The surface covered by the binder lay on a helical stretch of a YlxR domain-containing protein and on the loops bordering it, where small nonpolar side chains sat among charged ones. The binder was a nanobody (VHH) of 113 residues, numbered sequentially here, as is the target. All structures were generated by a model, and all effects on binding were predicted from those structures rather than measured.

Target sequence: MVRRALPERTCVGCRSRAPARELLRIVAVGDGAGHSLRPDPTRRLPGRGAHVHPDPACFAQAVRRRAFGRALRVTGVPDHGELAKHLDAPTTTSGQPDRTRVASKVGRPT

Starting binder sequence: DVQLVESGGGLVQPGGSLRLSCAASESISRYNFMAWYRQGPGEQRELVAVITSRGRTGYADSVKGRFTISRDNAKNMVYLLMSNLRPEDTAVYYCNRLEEGPWGQGTQVTVSS

Here is the predicted structure of the unmutated complex.
Amino acid sequence: MVRRALPERTCVGCRSRAPARELLRIVAVGDGAGHSLRPDPTRRLPGRGAHVHPDPACFAQAVRRRAFGRALRVTGVPDHGELAKHLDAPTTTSGQPDRTRVASKVGRPT
Amino acid sequence: DVQLVESGGGLVQPGGSLRLSCAASESISRYNFMAWYRQGPGEQRELVAVITSRGRTGYADSVKGRFTISRDNAKNMVYLLMSNLRPEDTAVYYCNRLEEGPWGQGTQVTVSS
């Protein structure tokens, strides 16, 4: 019988390993002006990914250490605005975030 | 650039409490993240706490359960309530928006028996 296990990934914020399901996958998207970080909660976007716990502390540490650009192998400092808004988005009606479900129909500010 | 002025530091005994304040020169409501950092003698500046515009928080492991970050967008203020202080919390404390823009002068916290 084949065991089903999600691979482990390293959080670029705290540097701890965790099951991939506990981490938010991030990809770099580029244009002529530079790169931006795009959250990939469904794990469907192509290309190299970086992973981070979907919480403010791990995100802030990754920004402080410039870890996203290194992990994604992009030049310069990628814009983290879209990712920041995704991490701030509401996930439940109870007023507490649910880390097992990161869902928002509007991932950017209006 | 936004100017940030930290205050509320002082000398306190171990186990004591302090509330730090960060006054911003412009509205902070448009900043998704505000954070507190600290720098001890001979140390690099380190993240202490972070708060999002919707009130989500995060903390360094060394301060979890003892420190509380909050923000008041109407007053353009960010706060750090520090409880059960320890000598290793001795540092200059700074606020910033995720290391963006200039740093303030900070506020000294000294925890000494």

In the starting complex, binder residues Phe33 (CDR1), Leu47 (framework), Val50 (CDR2) and Leu98 (CDR3) covered a largely nonpolar patch around target Pro56, Phe59 and Ala60. CDR2 also hydrogen-bonded to target Asp88, while binder Arg45 and Glu99 met target Arg64. Each variant was compared with the parent sequence, meaning the best design up to that point. All swaps were made in the binder.

With G58D introduced, predicted affinity for the target fell sharply. Binder Gly58, in CDR2, had only grazed target Pro56 and Ala57, and the variant could not be placed reliably. An aspartate here may have been crowded, or repelled by nearby target Asp55.

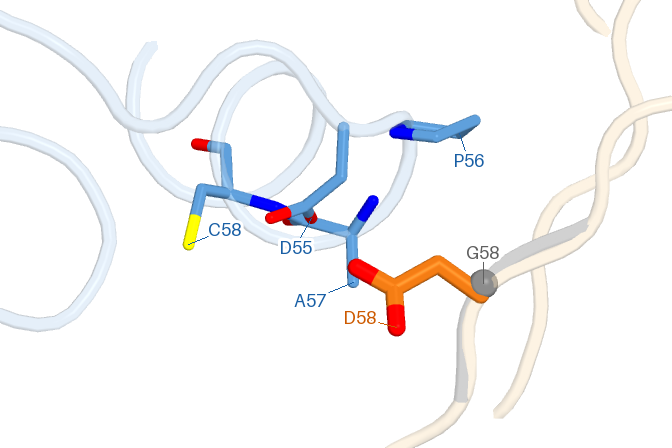
G58D laid onto the parent pose near target Asp55, Pro56 and Ala57, with the old residue in gray, the new in orange and target residues in blue. These views use one predicted model apiece and draw its polar contacts as dashes; the discussion ignores those that don't recur across predictions.

F33L+R56K+G58P was a major setback for predicted binding. In the parent, binder Phe33 had rested against target Pro56, Phe59 and Ala84, and binder Arg56 (CDR2) had hydrogen-bonded to the backbone of target Pro54 and Leu87. No dependable pose emerged, so the smaller hydrophobe, the lost guanidinium group and the rigid proline could not be judged separately.

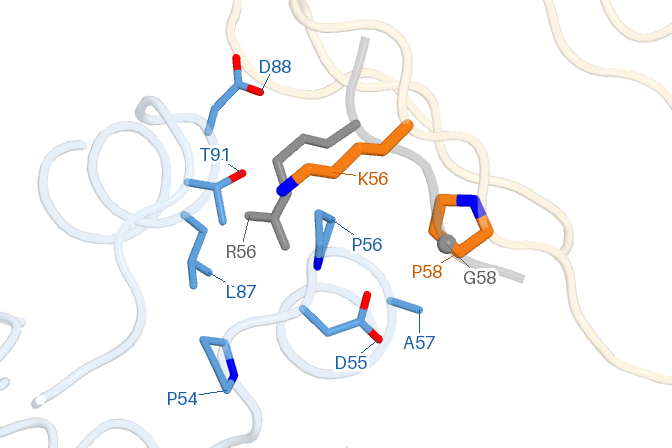
R56K and G58P, shown with target Pro54, Pro56, Ala57 and Leu87.

Per the model, binding after G58K moved steeply downward. The lysine lay against target Pro56 and Ala57, but binder Val50 left target Ala60, and binder Arg56 lost its hold on target Pro54 and Pro56. Since both charges had now fared badly at position 58, crowding seemed a likelier cause than electrostatics.

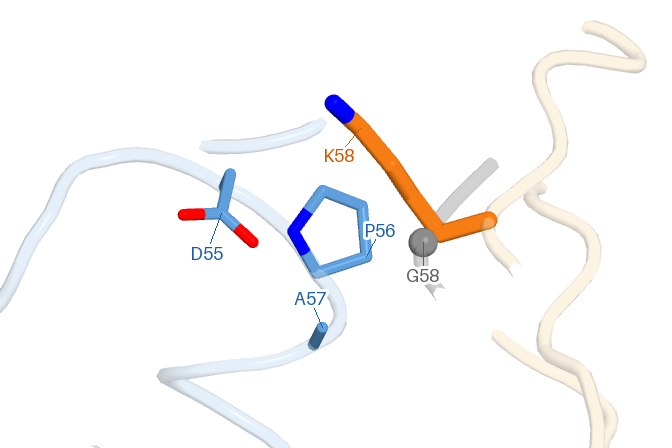
G58K beside target Asp55, Pro56 and Ala57.

The T52V swap was predicted to spare affinity, and it was not carried forward. Binder Thr52, in CDR2, had touched target Pro56 and hydrogen-bonded to Asp88. Valine, similar in shape but without the hydroxyl, gave up that bond and added contact with target Ala84. Binder Phe33 meanwhile exchanged target Pro56 for His80 and Leu87. The new nonpolar contacts may have offset the losses.

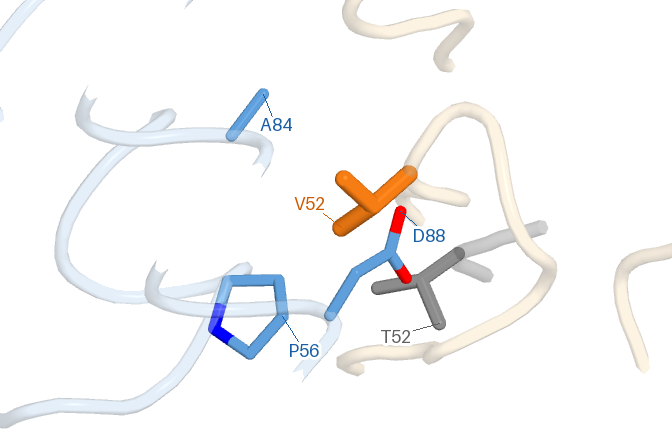
T52V with target Pro56, Ala84 and Asp88.

The G58Q variant, set against the parent sequence, was a much weaker binder in the model. Glutamine formed hydrogen bonds to target Asp55 and the Ala57 backbone, but the binder shifted, with its Leu47 leaving target Ala60 and Gln61 and its Val50 leaving Ala60. Even a neutral side chain with good local partners apparently cost more in neighboring packing than it earned.

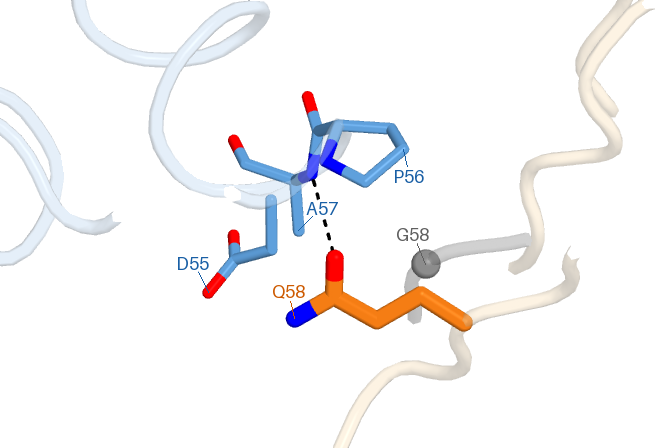
G58Q next to target Asp55, Pro56 and Ala57.

N32L+F33R+S53D was computed to perform far worse than the parent sequence, and its placement was uncertain. Binder Asn32 (CDR1) had only skirted target Ala84, Lys85 and Asp88, whereas Ser53 (CDR2) had hydrogen-bonded to Asp88. Placing arginine on the nonpolar patch and a carboxylate beside Asp88 were both plausible liabilities, although neither was tested alone.

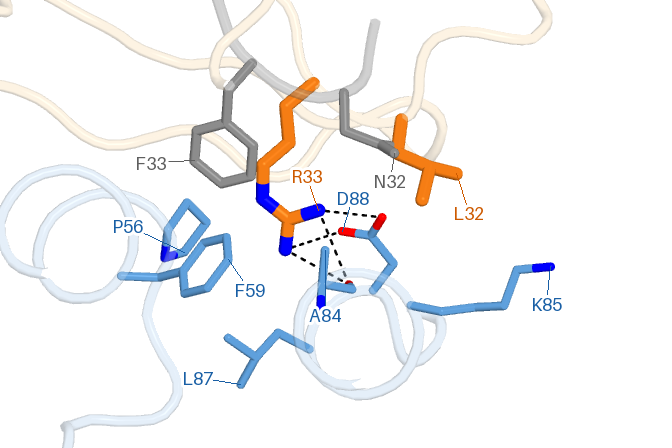
F33R and N32L with target Pro56, Phe59, Ala84 and Asp88.

With R56Y in place, modelled affinity fell. Tyrosine leaned against target Asp88 but reproduced neither the arginine's hydrogen bonds to the Pro54 and Leu87 backbone nor its contact with Pro56. The site appeared to suit a long, flexible donor able to reach backbone carbonyls better than it suited this aromatic ring.

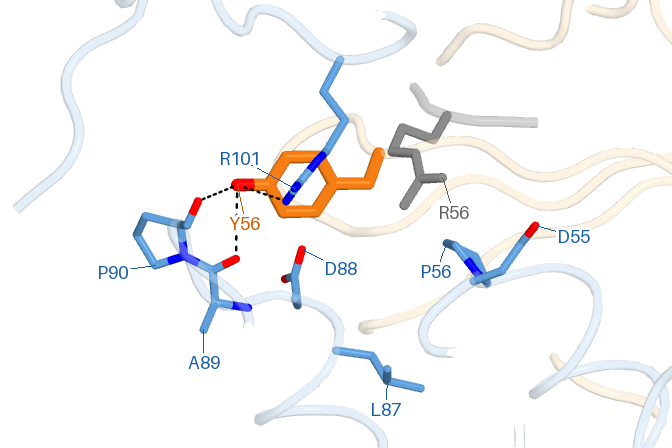
R56Y near target Pro56, Leu87 and Asp88.

Introduced together, T52I+R56W+E99F dealt a heavy blow to predicted binding and left no trustworthy pose. Hydrophobic side chains replaced the binder groups that had hydrogen-bonded to target Asp88 and to the Pro54 and Leu87 backbone, as well as the Glu99 carboxylate that had formed a salt bridge with target Arg64. The share of each swap was unresolved.

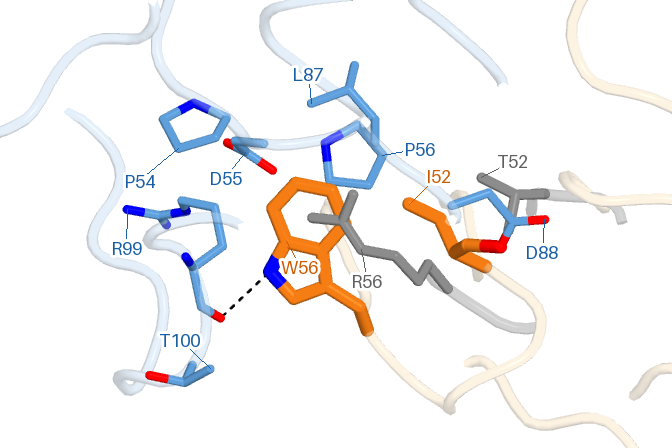
R56W and T52I with target Pro54, Pro56, Leu87 and Asp88.

After T52N, computed binding moved upward, and this variant became the parent sequence. Asparagine kept the hydrogen bond to target Asp88 while giving up contact with Pro56. Binder Asn32 now also bonded to Asp88 and settled against Ala84, although binder Arg56 lost its bond to the target Leu87 backbone. The gain may have come from a better arrangement of donors around the Asp88 carboxylate.

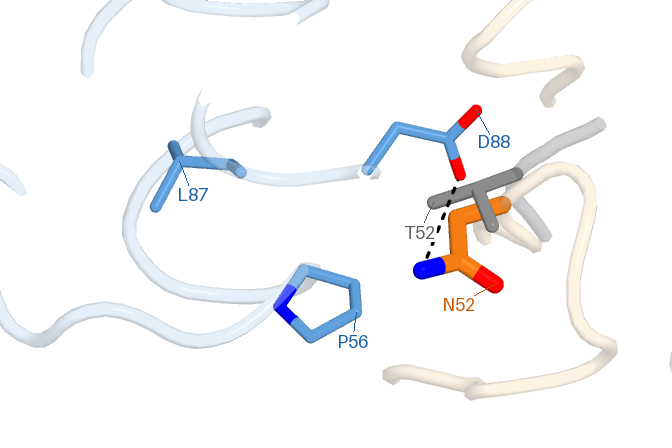
T52N with target Pro56, Leu87 and Asp88.

The N32S+R54K+R56K combination compromised predicted affinity. The shorter Ser32 still touched target Asp88 but lost the hydrogen bond and the contact with Ala84. In CDR2, binder Lys54 bonded to the Asp88 backbone instead of lying against target Pro90, and binder Lys56 no longer bonded to target Pro54. Conserving charge and polarity was not enough, perhaps because reach and donor geometry also mattered.

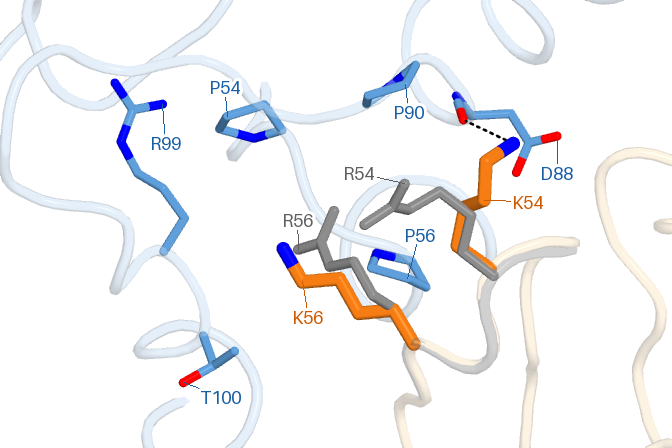
R56K and R54K near target Pro54, Pro56, Asp88 and Pro90, with the old binder laid onto the new pose.

Relative to the parent sequence, N32I+S53G+L98P was expected to be a far weaker binder. Binder Ile32 and Gly53 could not supply side-chain hydrogen bonds to target Asp88, though the backbone bond from position 53 survived. In CDR3, Pro98 lacked the leucine's contact with target Phe59 and its backbone bond to His80, and binder Glu100 also came away from His80. Losses at either site could have driven the decline.

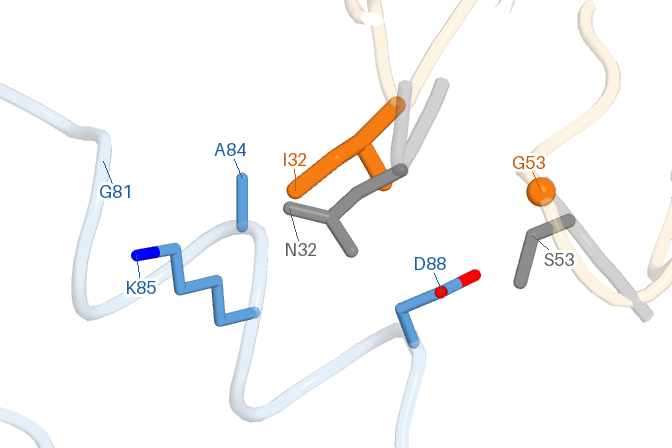
N32I and S53G with target Ala84, Lys85 and Asp88.

Against the target, S53T+R56H+E100I performed much worse than the parent sequence in the prediction, which settled on no reliable arrangement. The swaps added a methyl group to a binder residue bonded to target Asp88, shortened the side chain reaching target Pro54, and removed the CDR3 carboxylate bonded to target His80. The contacts could not show which mattered most.

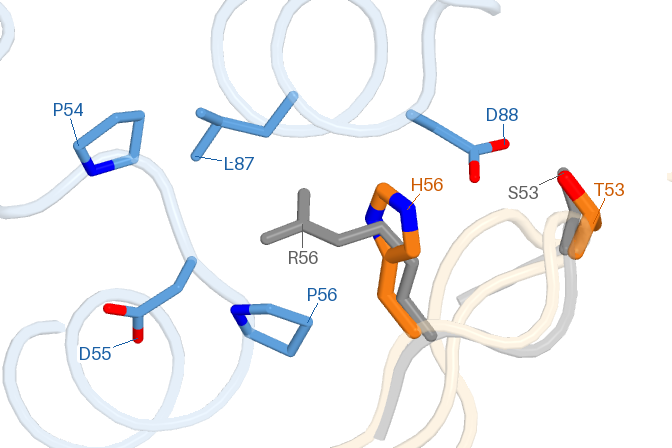
R56H and S53T laid onto the parent pose near target Pro54, Pro56 and Asp88.

With N52I+T57R+L98I introduced, predicted affinity declined. The pose shifted, and neither binder Ile52 nor Asn32 hydrogen-bonded to target Asp88. The β-branched Ile98 kept target Ala60 and Val63 but lost Phe59 and the backbone bond to His80. Binder Arg57 (CDR2), like the threonine before it, only brushed target Pro56, so the changes at 52 and 98 seemed the likelier causes.

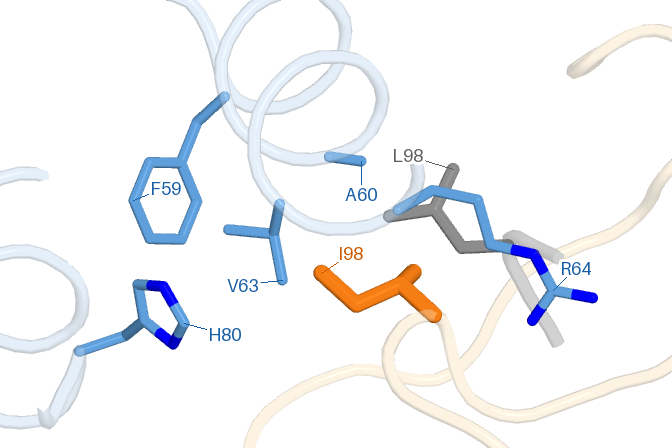
L98I with target Phe59, Ala60, Val63 and His80.

The CDR3 swaps E99D+E100L+G101E were an improvement for modelled binding, and all three passed into the parent sequence. Since T52N, binder Glu99 had lain against target Val63 and Arg64 without a salt bridge, and the shorter Asp99 restored the pairing with Arg64. Binder Leu100 stayed against target His80 without the former hydrogen bond, Glu101 made no lasting contact, and Arg54 gained a bond to the target Asp88 backbone. The salt bridge was a plausible source of the gain, but no variant isolated it.

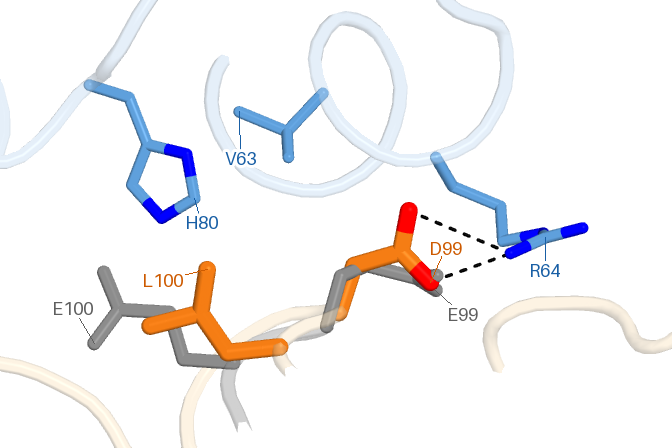
E99D and E100L with target Val63, Arg64 and His80.

According to the model, D99P sent binding sharply downward. Proline made no persistent contact with the target, so the salt bridge to Arg64 vanished, and binder Leu98 and Leu100 both lost their interactions with target His80. The swap probably altered the CDR3 backbone in addition to removing a charge.

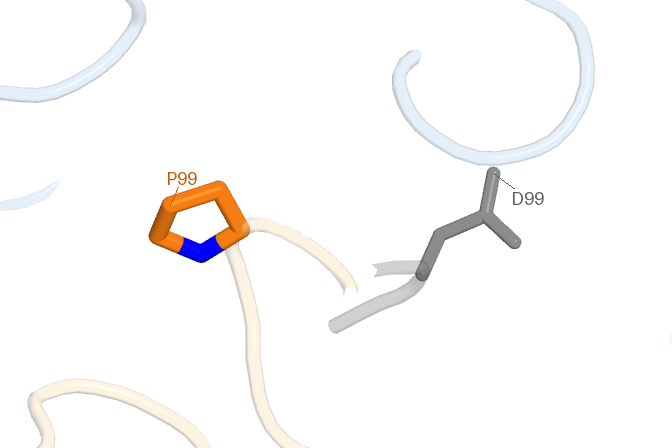
D99P, with the old binder laid onto the new pose and no target residue close enough to be drawn.

The L100Y swap left predicted affinity about the same and was not retained. Tyrosine kept the leucine's contact with target His80 and added hydrogen bonds to Asp79 and the Gly81 backbone, while binder Arg54 lost its bond to the target Asp88 backbone. The new bonds may have been offset by that loss or by the cost of displacing water.

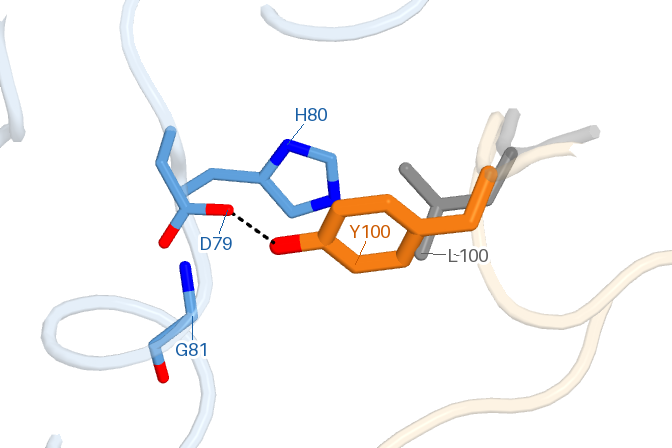
L100Y with target Asp79, His80 and Gly81.

The best design overall carried T52N+E99D+E100L+G101E. It was predicted to bind far better than the starting sequence, with a confidently modelled interface.

Final binder sequence: DVQLVESGGGLVQPGGSLRLSCAASESISRYNFMAWYRQGPGEQRELVAVINSRGRTGYADSVKGRFTISRDNAKNMVYLLMSNLRPEDTAVYYCNRLDLEPWGQGTQVTVSS

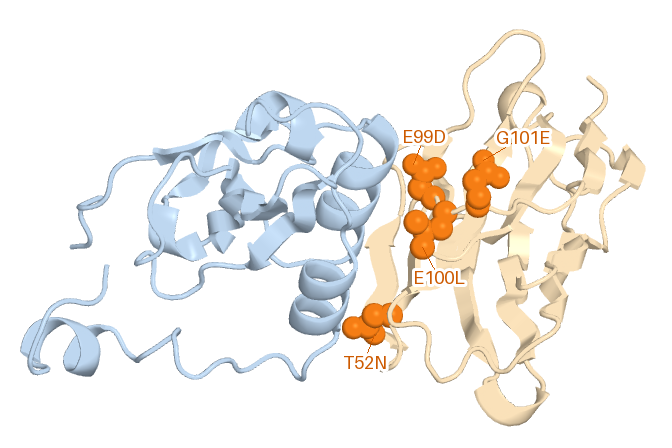
The final complex, with the target in pale blue, the binder in pale orange and the side chains that differ from the start as orange spheres.

The predictions favored a nonpolar center with polar anchors on either side. Binder Phe33, Leu47, Val50 and Leu98 covered the patch around target Pro56, Phe59, Ala60 and Ala84, although none was varied alone. On one side, target Asp88 was best served by the small, neutral donors Asn32, Asn52 and Ser53, with binder Arg54 and Arg56 reaching the target backbone nearby. On the other, target Arg64 paired with a carboxylate at binder position 99, aspartate in the best design. Position 100 accepted leucine or tyrosine against target His80.

The predictions argued against replacing binder Gly58, where acidic, basic and neutral side chains all fared much worse, and against proline in CDR3. Every variant that gave up binder Arg56, Phe33 or Leu98 also fell behind, though only R56Y showed this for a single swap. Added hydrogen bonds brought no predicted gain when they came at the expense of the central packing.